The target is the molybdopterin synthase catalytic subunit from Alphaproteobacteria.

Target sequence: MKVFFQKKKIIFHTELKKFSSKNKFSGSISSFLGKVRPHRNRKEIQFLEIEFYKKMAYYQAERNLKKILSKIQIDDFLIIHRYGKLYPSENIILVLVASEHRKDGLTFTKKSVEWFKKEITFWKKETFHSHSSWVQPEYE

Starting minibinder: MSKKKLSFKEWEKKAEEIKKKLEEKGIDDPDIKHKVFKIFSFEVVAAGNLSAKERKALWDKMFKLLFE

In silico complex, binder last:
């Protein structure tokens, strides 16, 4: 069970094949693939830059995923999130979950994706033709 | 949020003041410290006047003050 932060591209079919082969006895594989959106407020995004502080990202990922695992039984998971410079349509996050039954896998997938949107500290800078701006993070 | 244009040294002082205030209030909750780190770190980024190297140094300082 691992979380990765990486600059390099996410190759979905390769990661899925590896993960499925590793989890031969699981009844289901659940997945979420997040992609860089091409527009914000009808303006074309040229590219996205993501910065993060590695120590904090791993610290919070460990704490939060531990809380989810205490309530939901799964066999395995893989989460890959990109950072650095990303272009529209590129994969930005992949979540793979192996479970005995689909309900647990789908629930874990939803909760982990929601956590990455809400809790993890990524700073996203969107560059348009005319300007750049940092996306304000969500707070609770 | 706000576009504060503090110098690197002024940001360092602010990080130390934040740590001192938390200590004075007896706040040791990791979830509160995480929110504090998140707010501080975004303000540093949003100010827009610091290099990537300077931002990383400030984030490292704030992390050490809060969690080490």
């Amino acid at each position: 069970m691992k979380v990765f932060f990486q600059k390099k591209k996410i190759i979905f079919h390769t990661e899925l094949k590896k993960f499925s082969s590793k989890n031969k006895f699981s009844g289901s594989i659940s997945s979420f693939l997040g992609k860089v959106r091409p527009h914000r407020n009808r303006k074309e995004i040229q590219f996205l830059e993501i910065e993060f502080y590695k120590k904090m990202a791993y610290y919070q990922a460990e704490r939060n995923l531990k809380k989810i695992l205490s309530k939901i039984q799964i066999d395995d998971f893989l989460i890959i999130h990109r950072y650095g410079k990303l272009y529209p349509s590129e994969n930005i996050i992949l979540v793979l979950v192996a479970s005995e039954h689909r309900k647990d896998g789908l629930t874990f997938t939803k909760k982990s994706v929601e956590w990455f949107k809400k809790e993890i500290t990524f700073w996203k800078k969107e560059t348009f033709h005319s300007h750049s701006s940092w996306v304000q993070p969500e707070y609770e | 949020m706000s576009k504060k244009k503090l110098s690197f040294k002024e940001w360092e002082k602010k990080a130390e003041e934040i740590k001192k205030k938390l200590e004075e209030k007896g706040i040791d909750d990791p979830d509160i410290k995480h929110k504090v780190f998140k707010i501080f770190s975004f303000e540093v980024v949003a100010a827009g006047n610091l290099s990537a190297k300077e931002r990383k140094a400030l984030w490292d300082k704030m992390f050490k003050l809060l969690f080490e």

Every verdict on binding comes from a predicted interface, so structures and outcomes alike were computed, not measured.

## Step 1: Positions 45, 46 and 63

The binder took three changes: Val45 to Met, Ala46 to Phe and Phe63 to Ile. Val45 had rested on the target's Trp123 and Trp134, Ala46 had grazed Trp134, and Phe63 had covered Tyr53, Lys55 and Met56. The variant underperformed its parent, the starting design, in silico and was dropped. It could not be placed reliably on the target, so the cause stayed open.

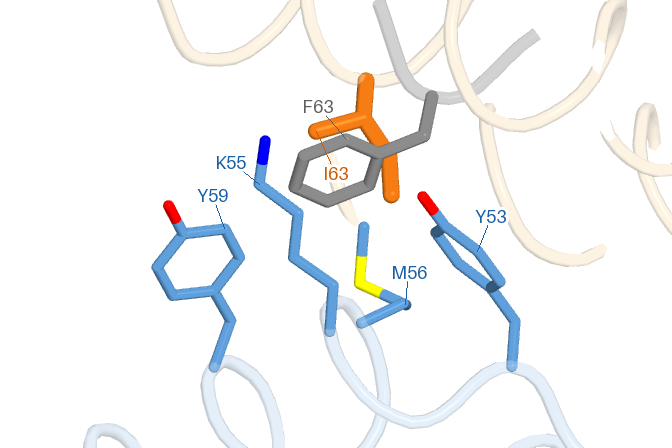
Phe63 to Ile near target Tyr53, Lys55, Met56 and Tyr59, with the old side chain gray, the new one orange and target residues blue. In every panel, a dashed line is a polar contact in that particular model; some don't hold up in repeat predictions, and the text doesn't count them.

## Step 2: Positions 37, 38 and 39

In the binder's second helix, Phe37 went to Leu, Lys38 to Ile and Ile39 to Leu. Phe37 had touched target Tyr53, Met56 and Trp123. The other two had met target Tyr139, with Lys38 also hydrogen-bonding to the backbone of Lys118 and Glu138. The calculation disfavored the set and gave no dependable binding mode, so the parent stayed.

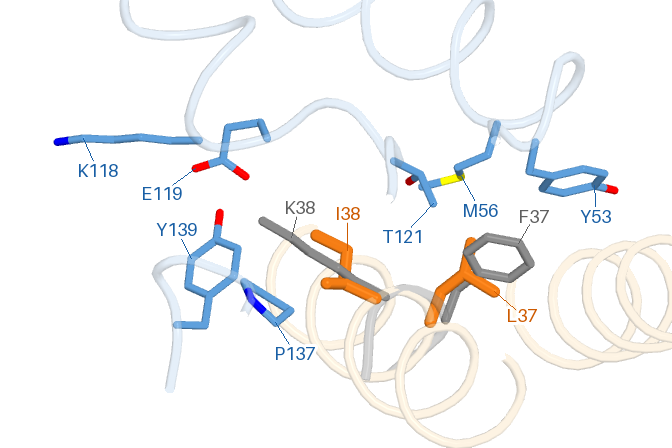
Lys38 to Ile and Phe37 to Leu, with target residues including Tyr53, Met56, Lys118 and Tyr139.

## Step 3: Positions 41, 45 and 63

Ser41 to Ile and Val45 to Phe enlarged two binder residues lying on target Trp123, while Phe63 to Tyr added a hydroxyl to the ring beside target Met56. The predicted effect was negative, and the changes were discarded. Crowding is plausible, but there was no trustworthy complex to inspect.

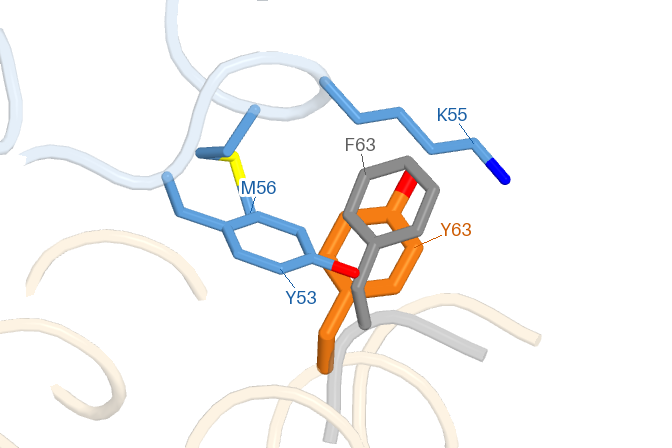
Phe63 to Tyr beside target Tyr53, Lys55 and Met56.

## Step 4: Positions 31, 37 and 38

Asp31 to Tyr replaced the binder's salt-bridge partner for target Arg63, Phe37 to Ala removed the ring on target Tyr53, Met56 and Trp123, and Lys38 to Trp replaced a donor to the target backbone. Together they were predicted to impair binding and were not kept. The binder's placement became uncertain, and no single change could be blamed.

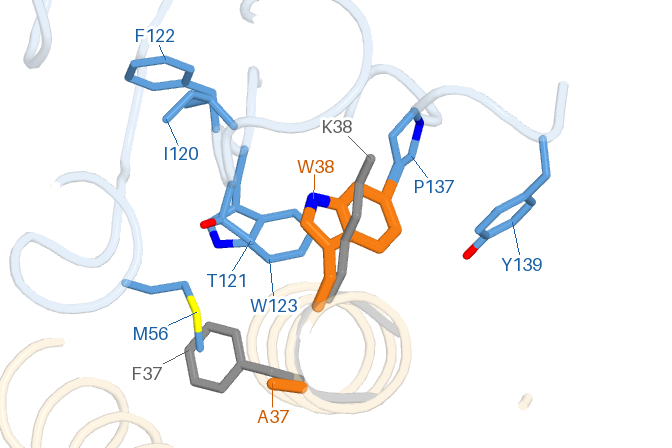
Lys38 to Trp and Phe37 to Ala, with target residues including Met56, Thr121, Trp123 and Tyr139.

## Step 5: Position 63

Binder Phe63, lying across target Tyr53, Lys55 and Met56, was changed to Gln alone. This underperformed in silico, so Phe stayed. Gln reached the same three residues and even hydrogen-bonded to Lys55, but binder Asp60 lost its salt bridge to that lysine, and binder Phe67 left target Tyr59. An amide probably replaces a broad nonpolar ring poorly here.

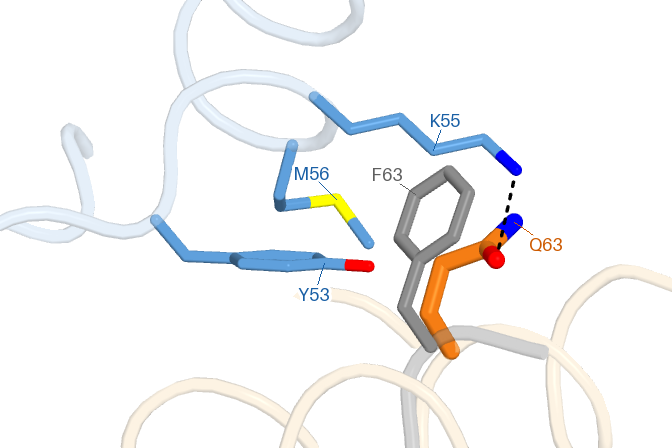
Phe63 to Gln against target Tyr53, Lys55 and Met56.

## Step 6: Position 55

Arg55 to Lys altered the binder residue that paired with target Glu51. Predicted binding was essentially unchanged, and the parent was retained. Lys kept the salt bridge, suggesting that positive charge mattered more than the group carrying it.

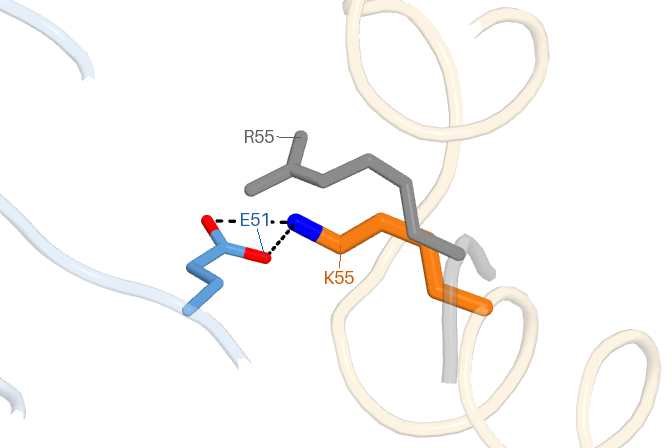
Arg55 to Lys opposite target Glu51.

## Step 7: Positions 42, 45 and 55

This step combined Phe42 to Trp, Val45 to Leu and Arg55 to Phe. On the target, Phe42 had touched Trp123 and Val135 through Pro137, Val45 both tryptophans, and Arg55 Glu51. The calculation was roughly indifferent, and the parent stayed. Trp42 spread onto target Trp134 and Tyr139 and Leu45 held both tryptophans, but binder His34 and Lys38 lost their bonds to the target backbone. Phe55 found no lasting partner, while binder Lys56 took over the bridge to Glu51, perhaps compensating.

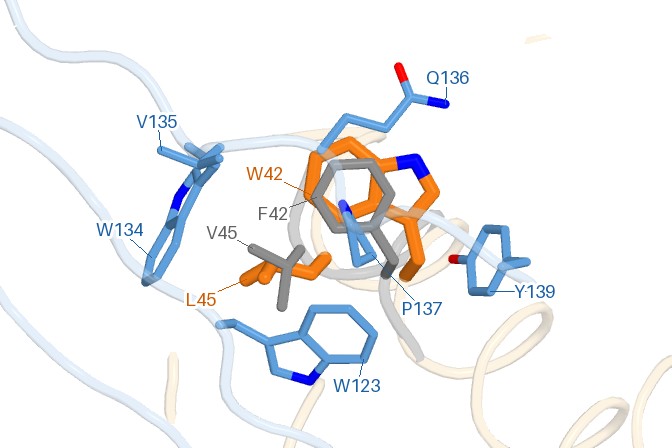
Phe42 to Trp and Val45 to Leu, with target residues including Trp123, Trp134, Pro137 and Tyr139.

## Step 8: Position 60

Binder Asp60, which hydrogen-bonded to target Tyr53 and paired with target Lys55, was changed to Val. The predicted effect was about neutral, and Asp was kept. Val still leaned on Tyr53 and binder Glu68 picked up Lys55, so the aspartate's polar contacts appeared replaceable.

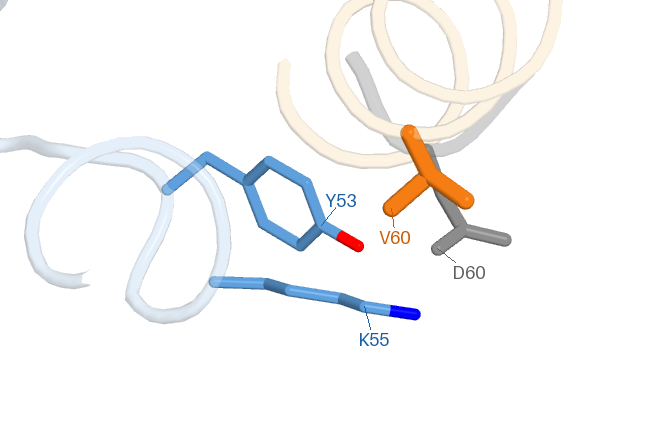
Asp60 to Val beside target Tyr53 and Lys55.

## Step 9: Positions 45 and 67

Val45 to Glu and Phe67 to Asp put acids where the binder had met target Trp123 and Trp134, and Met56 and Tyr59, respectively. The pair was strongly disfavored by the calculation and dropped. No reliable complex emerged, though the cost of burying carboxylates against nonpolar surfaces is a likely reason.

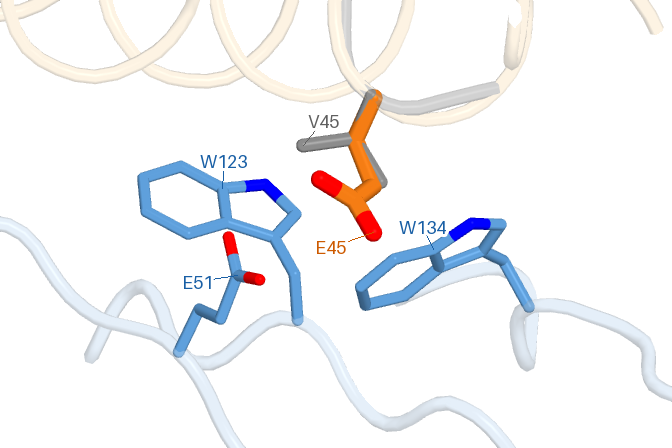
Val45 to Glu, laid onto the parent's pose, near target Glu51, Trp123 and Trp134.

## Step 10: Position 1

Met1 to Val changed the binder's N-terminal residue, which had no persistent contact with the target. The variant outperformed the parent in silico and replaced it. Val1 had no steady partner either. Elsewhere, binder Pro30 met target Arg63, Asp31 paired with target Lys67 and Ser41 hydrogen-bonded to target Trp123, while Trp59 left target Glu51 and Asp60 lost its salt bridge. Nothing at position 1 itself explained the gain.

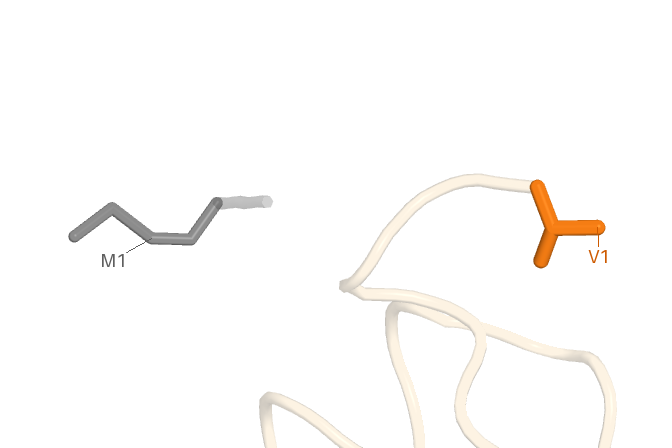
Met1 to Val, with the old binder laid onto the new pose and no target residue close enough to draw.

## Step 11: Positions 34, 38 and 59

Next came His34 to Ile, Lys38 to Arg and Trp59 to Leu. His34 had touched target Gln60 and hydrogen-bonded to Thr121 and the Glu119 backbone. Lys38 had lain on target Thr121 and bonded to the backbone of Lys118 and Glu138, while Trp59 had covered target Tyr53 and Trp123. The set was predicted to improve binding and became the parent.

Ile34 settled against target Tyr59 and Gln60, and Leu59 kept both aromatic partners. Arg38 retained the lysine's backbone bonds and added one to target Glu119. A guanidinium can donate to several carbonyls at once, which may have freed position 34 for nonpolar packing, although no change was tested alone.

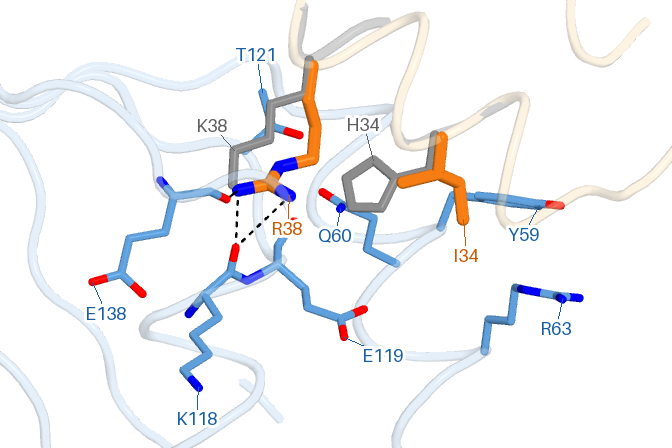
Lys38 to Arg and His34 to Ile, with target residues including Tyr59, Gln60, Lys118, Glu119 and Glu138.

## Step 12: Positions 1 and 59

Val1 to Met and Leu59 to Trp restored two starting residues. In the parent, Val1 had only brushed target Gln136, and Leu59 had sat on target Tyr53 and Trp123. The calculation favored the pair, and both were carried forward. Trp59 touched the same two residues, while binder Phe37 gained target Thr121 and Arg38 bonded to the backbone of target Ile120. The larger indole may fill the aromatic site better, though its contribution was not isolated.

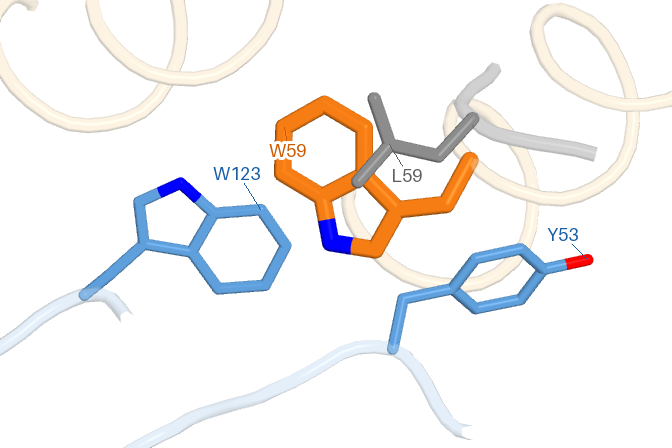
Leu59 to Trp against target Tyr53 and Trp123.

## Step 13: Position 60

Asp60 to Trp replaced a binder residue that lay against target Tyr53 and hydrogen-bonded to it. The predicted effect was strongly negative, so Asp remained. Trp still touched Tyr53, but binder Pro30, Arg38 and Ser41 lost, respectively, a contact with target Arg63 and hydrogen bonds to Ile120 and Trp123. Since Val had been tolerated in an earlier parent, bulk that shifted the binder seems likelier than the missing carboxylate.

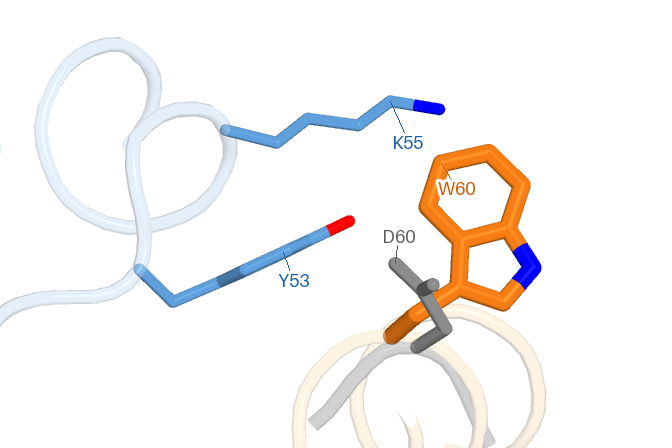
Asp60 to Trp beside target Tyr53 and Lys55.

## Step 14: Positions 37, 42 and 59

The binder changes were Phe37 to Lys, Phe42 to Trp and Trp59 to Tyr. On the target, Phe37 had touched Tyr53, Met56 and Thr121, Phe42 Pro137, and Trp59 Tyr53 and Trp123. The variant underperformed in silico and was set aside. Trp42 reached more of the target and the new Tyr59 hydrogen-bonded to target Glu51, but Lys37 retained only Met56. Trading a central ring for a charge may have outweighed those additions.

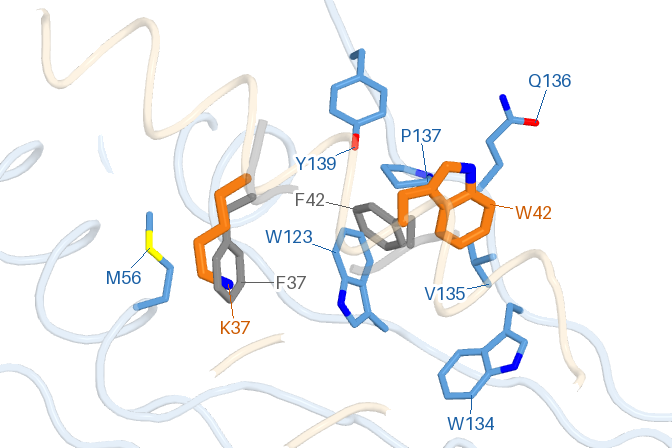
Phe42 to Trp and Phe37 to Lys, with target residues including Met56, Trp123, Trp134 and Pro137.

## Step 15: Position 55

Arg55 to Gln neutralized the binder's partner for target Glu51. It was predicted to impair binding severely, and Arg stayed. Gln made no stable contact, binder Asp31 lost target Lys67, and Arg38 lost its bonds to the backbone of target Glu119 and Ile120. Both tolerated variants at this position had left a lysine paired with Glu51, so that acid appears to need a nearby cation.

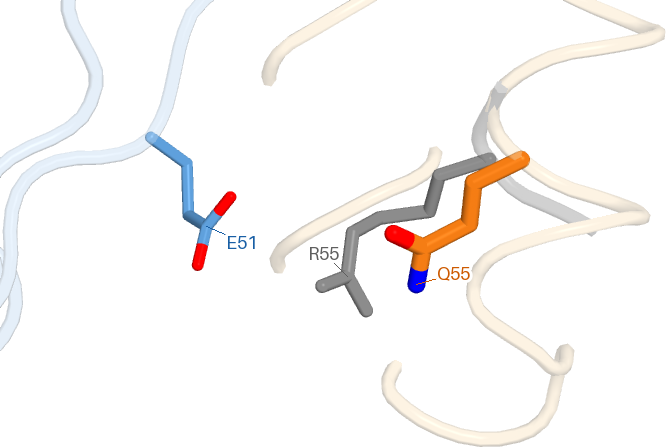
Arg55 to Gln opposite target Glu51.

## Step 16: Positions 34, 42 and 65

Ile34 to Glu, Phe42 to Glu and Leu65 to Lys came together. Ile34 had rested on target Tyr59 and Gln60 and Phe42 on target Pro137, while Leu65 had no regular target contact. The calculation disfavored the set, leaving the parent in place. Glu34 hydrogen-bonded to Gln60 but gave up Tyr59, Glu42 merely skimmed target Trp123, and Lys65 stayed unengaged. Lost nonpolar packing is the likeliest reading.

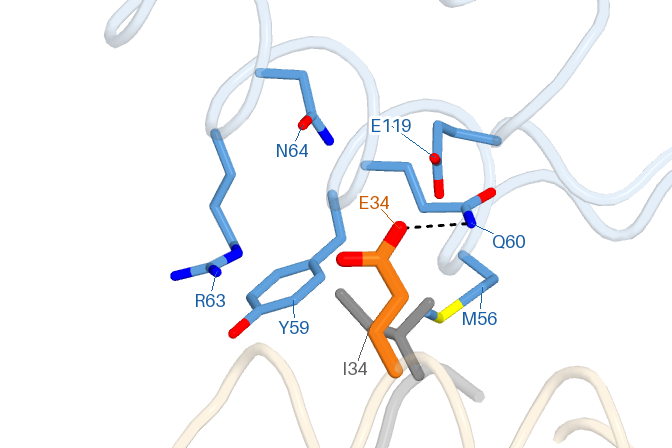
Ile34 to Glu, with target residues including Tyr59, Gln60, Arg63 and Glu119.

## Step 17: Position 67

Binder Phe67, seated on target Met56 and Tyr59, was changed to Arg. The predicted effect was negative, and Phe was retained. Arg kept Tyr59 but not Met56, and binder Arg38 lost its bond to target Ile120, although Asp60 regained target Lys55. The methionine probably prefers a nonpolar neighbor.

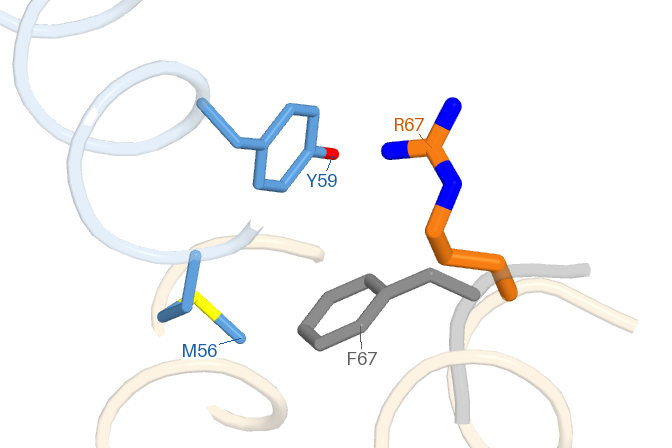
Phe67 to Arg against target Met56 and Tyr59.

## Step 18: Position 63

Phe63 to Ile was now made alone, where the binder's ring spanned target Tyr53, Lys55, Met56 and Tyr59. It underperformed by a wide margin in silico and was dropped. Ile reached only Tyr53 and Met56, suggesting that the site needs the ring's reach and flat shape as well as its hydrophobicity.

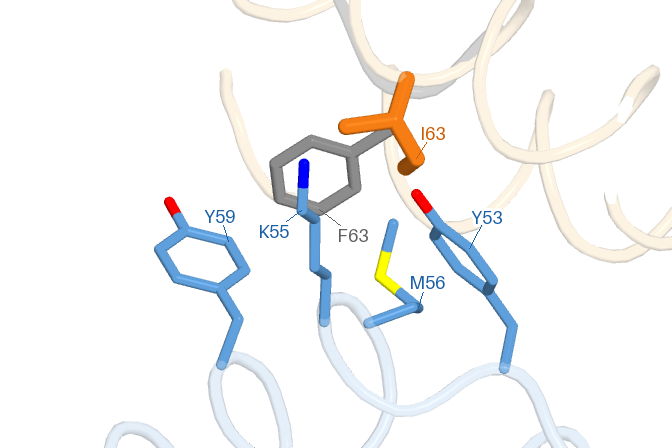
Phe63 to Ile among target Tyr53, Lys55, Met56 and Tyr59.

## Step 19: Positions 31 and 63

Asp31 to Val replaced the binder's partner for target Arg63 and Lys67, and Phe63 to Glu replaced the ring on target Tyr53, Lys55, Met56 and Tyr59. The calculation heavily disfavored the pair, and neither was kept. Val31 hardly reached Arg63, and Glu63 held only Tyr53. Lost salt bridges and lost packing may both have contributed.

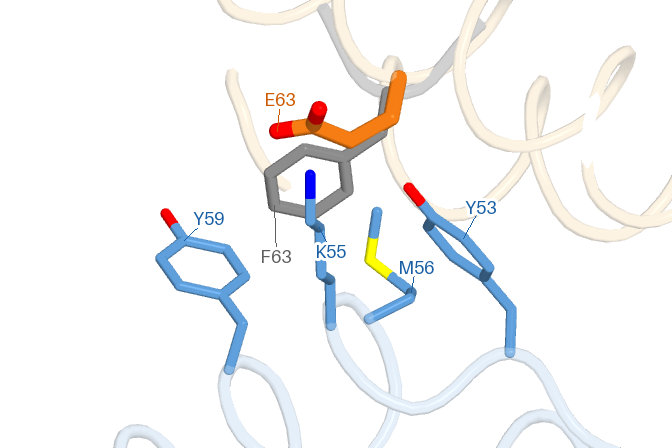
Phe63 to Glu among target Tyr53, Lys55, Met56 and Tyr59.

## The final design and what the predictions favor

The best design was that of step 12, which far outperformed the start in silico while differing only by His34 to Ile and Lys38 to Arg.

Final sequence: MSKKKLSFKEWEKKAEEIKKKLEEKGIDDPDIKIKVFRIFSFEVVAAGNLSAKERKALWDKMFKLLFE

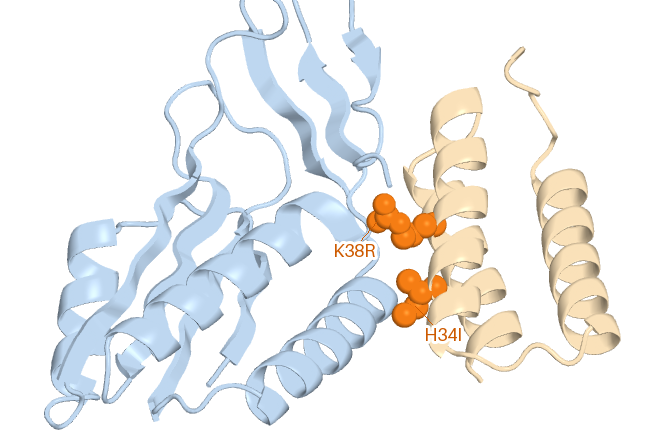
The final complex, with the target pale blue, the binder pale orange and the changed side chains, Ile34 and Arg38, as orange spheres.

The predictions favor a binder that covers the target's Tyr53, Met56, Tyr59 and Trp123 with aromatic side chains. The evidence is firmest for binder Phe63 and Phe67, which were changed singly, while Phe37 and Trp59 are supported only by combined changes. Binder positions 42 and 45 appear to suit nonpolar residues, with some latitude in size. Ile34 and Arg38 are favored as a pair, one packing against a target helix and the other donating hydrogen bonds to the target backbone from Lys118 to Ile120.

Around that core, the predictions favor a cation at or beside binder position 55 for target Glu51, a small residue at 60 and, less certainly, an acid at 31 for target Arg63 and Lys67. They argue against charges at the nonpolar positions, a smaller or polar substitute for Phe63, a bulky ring at 60, and leaving target Glu51 unpaired.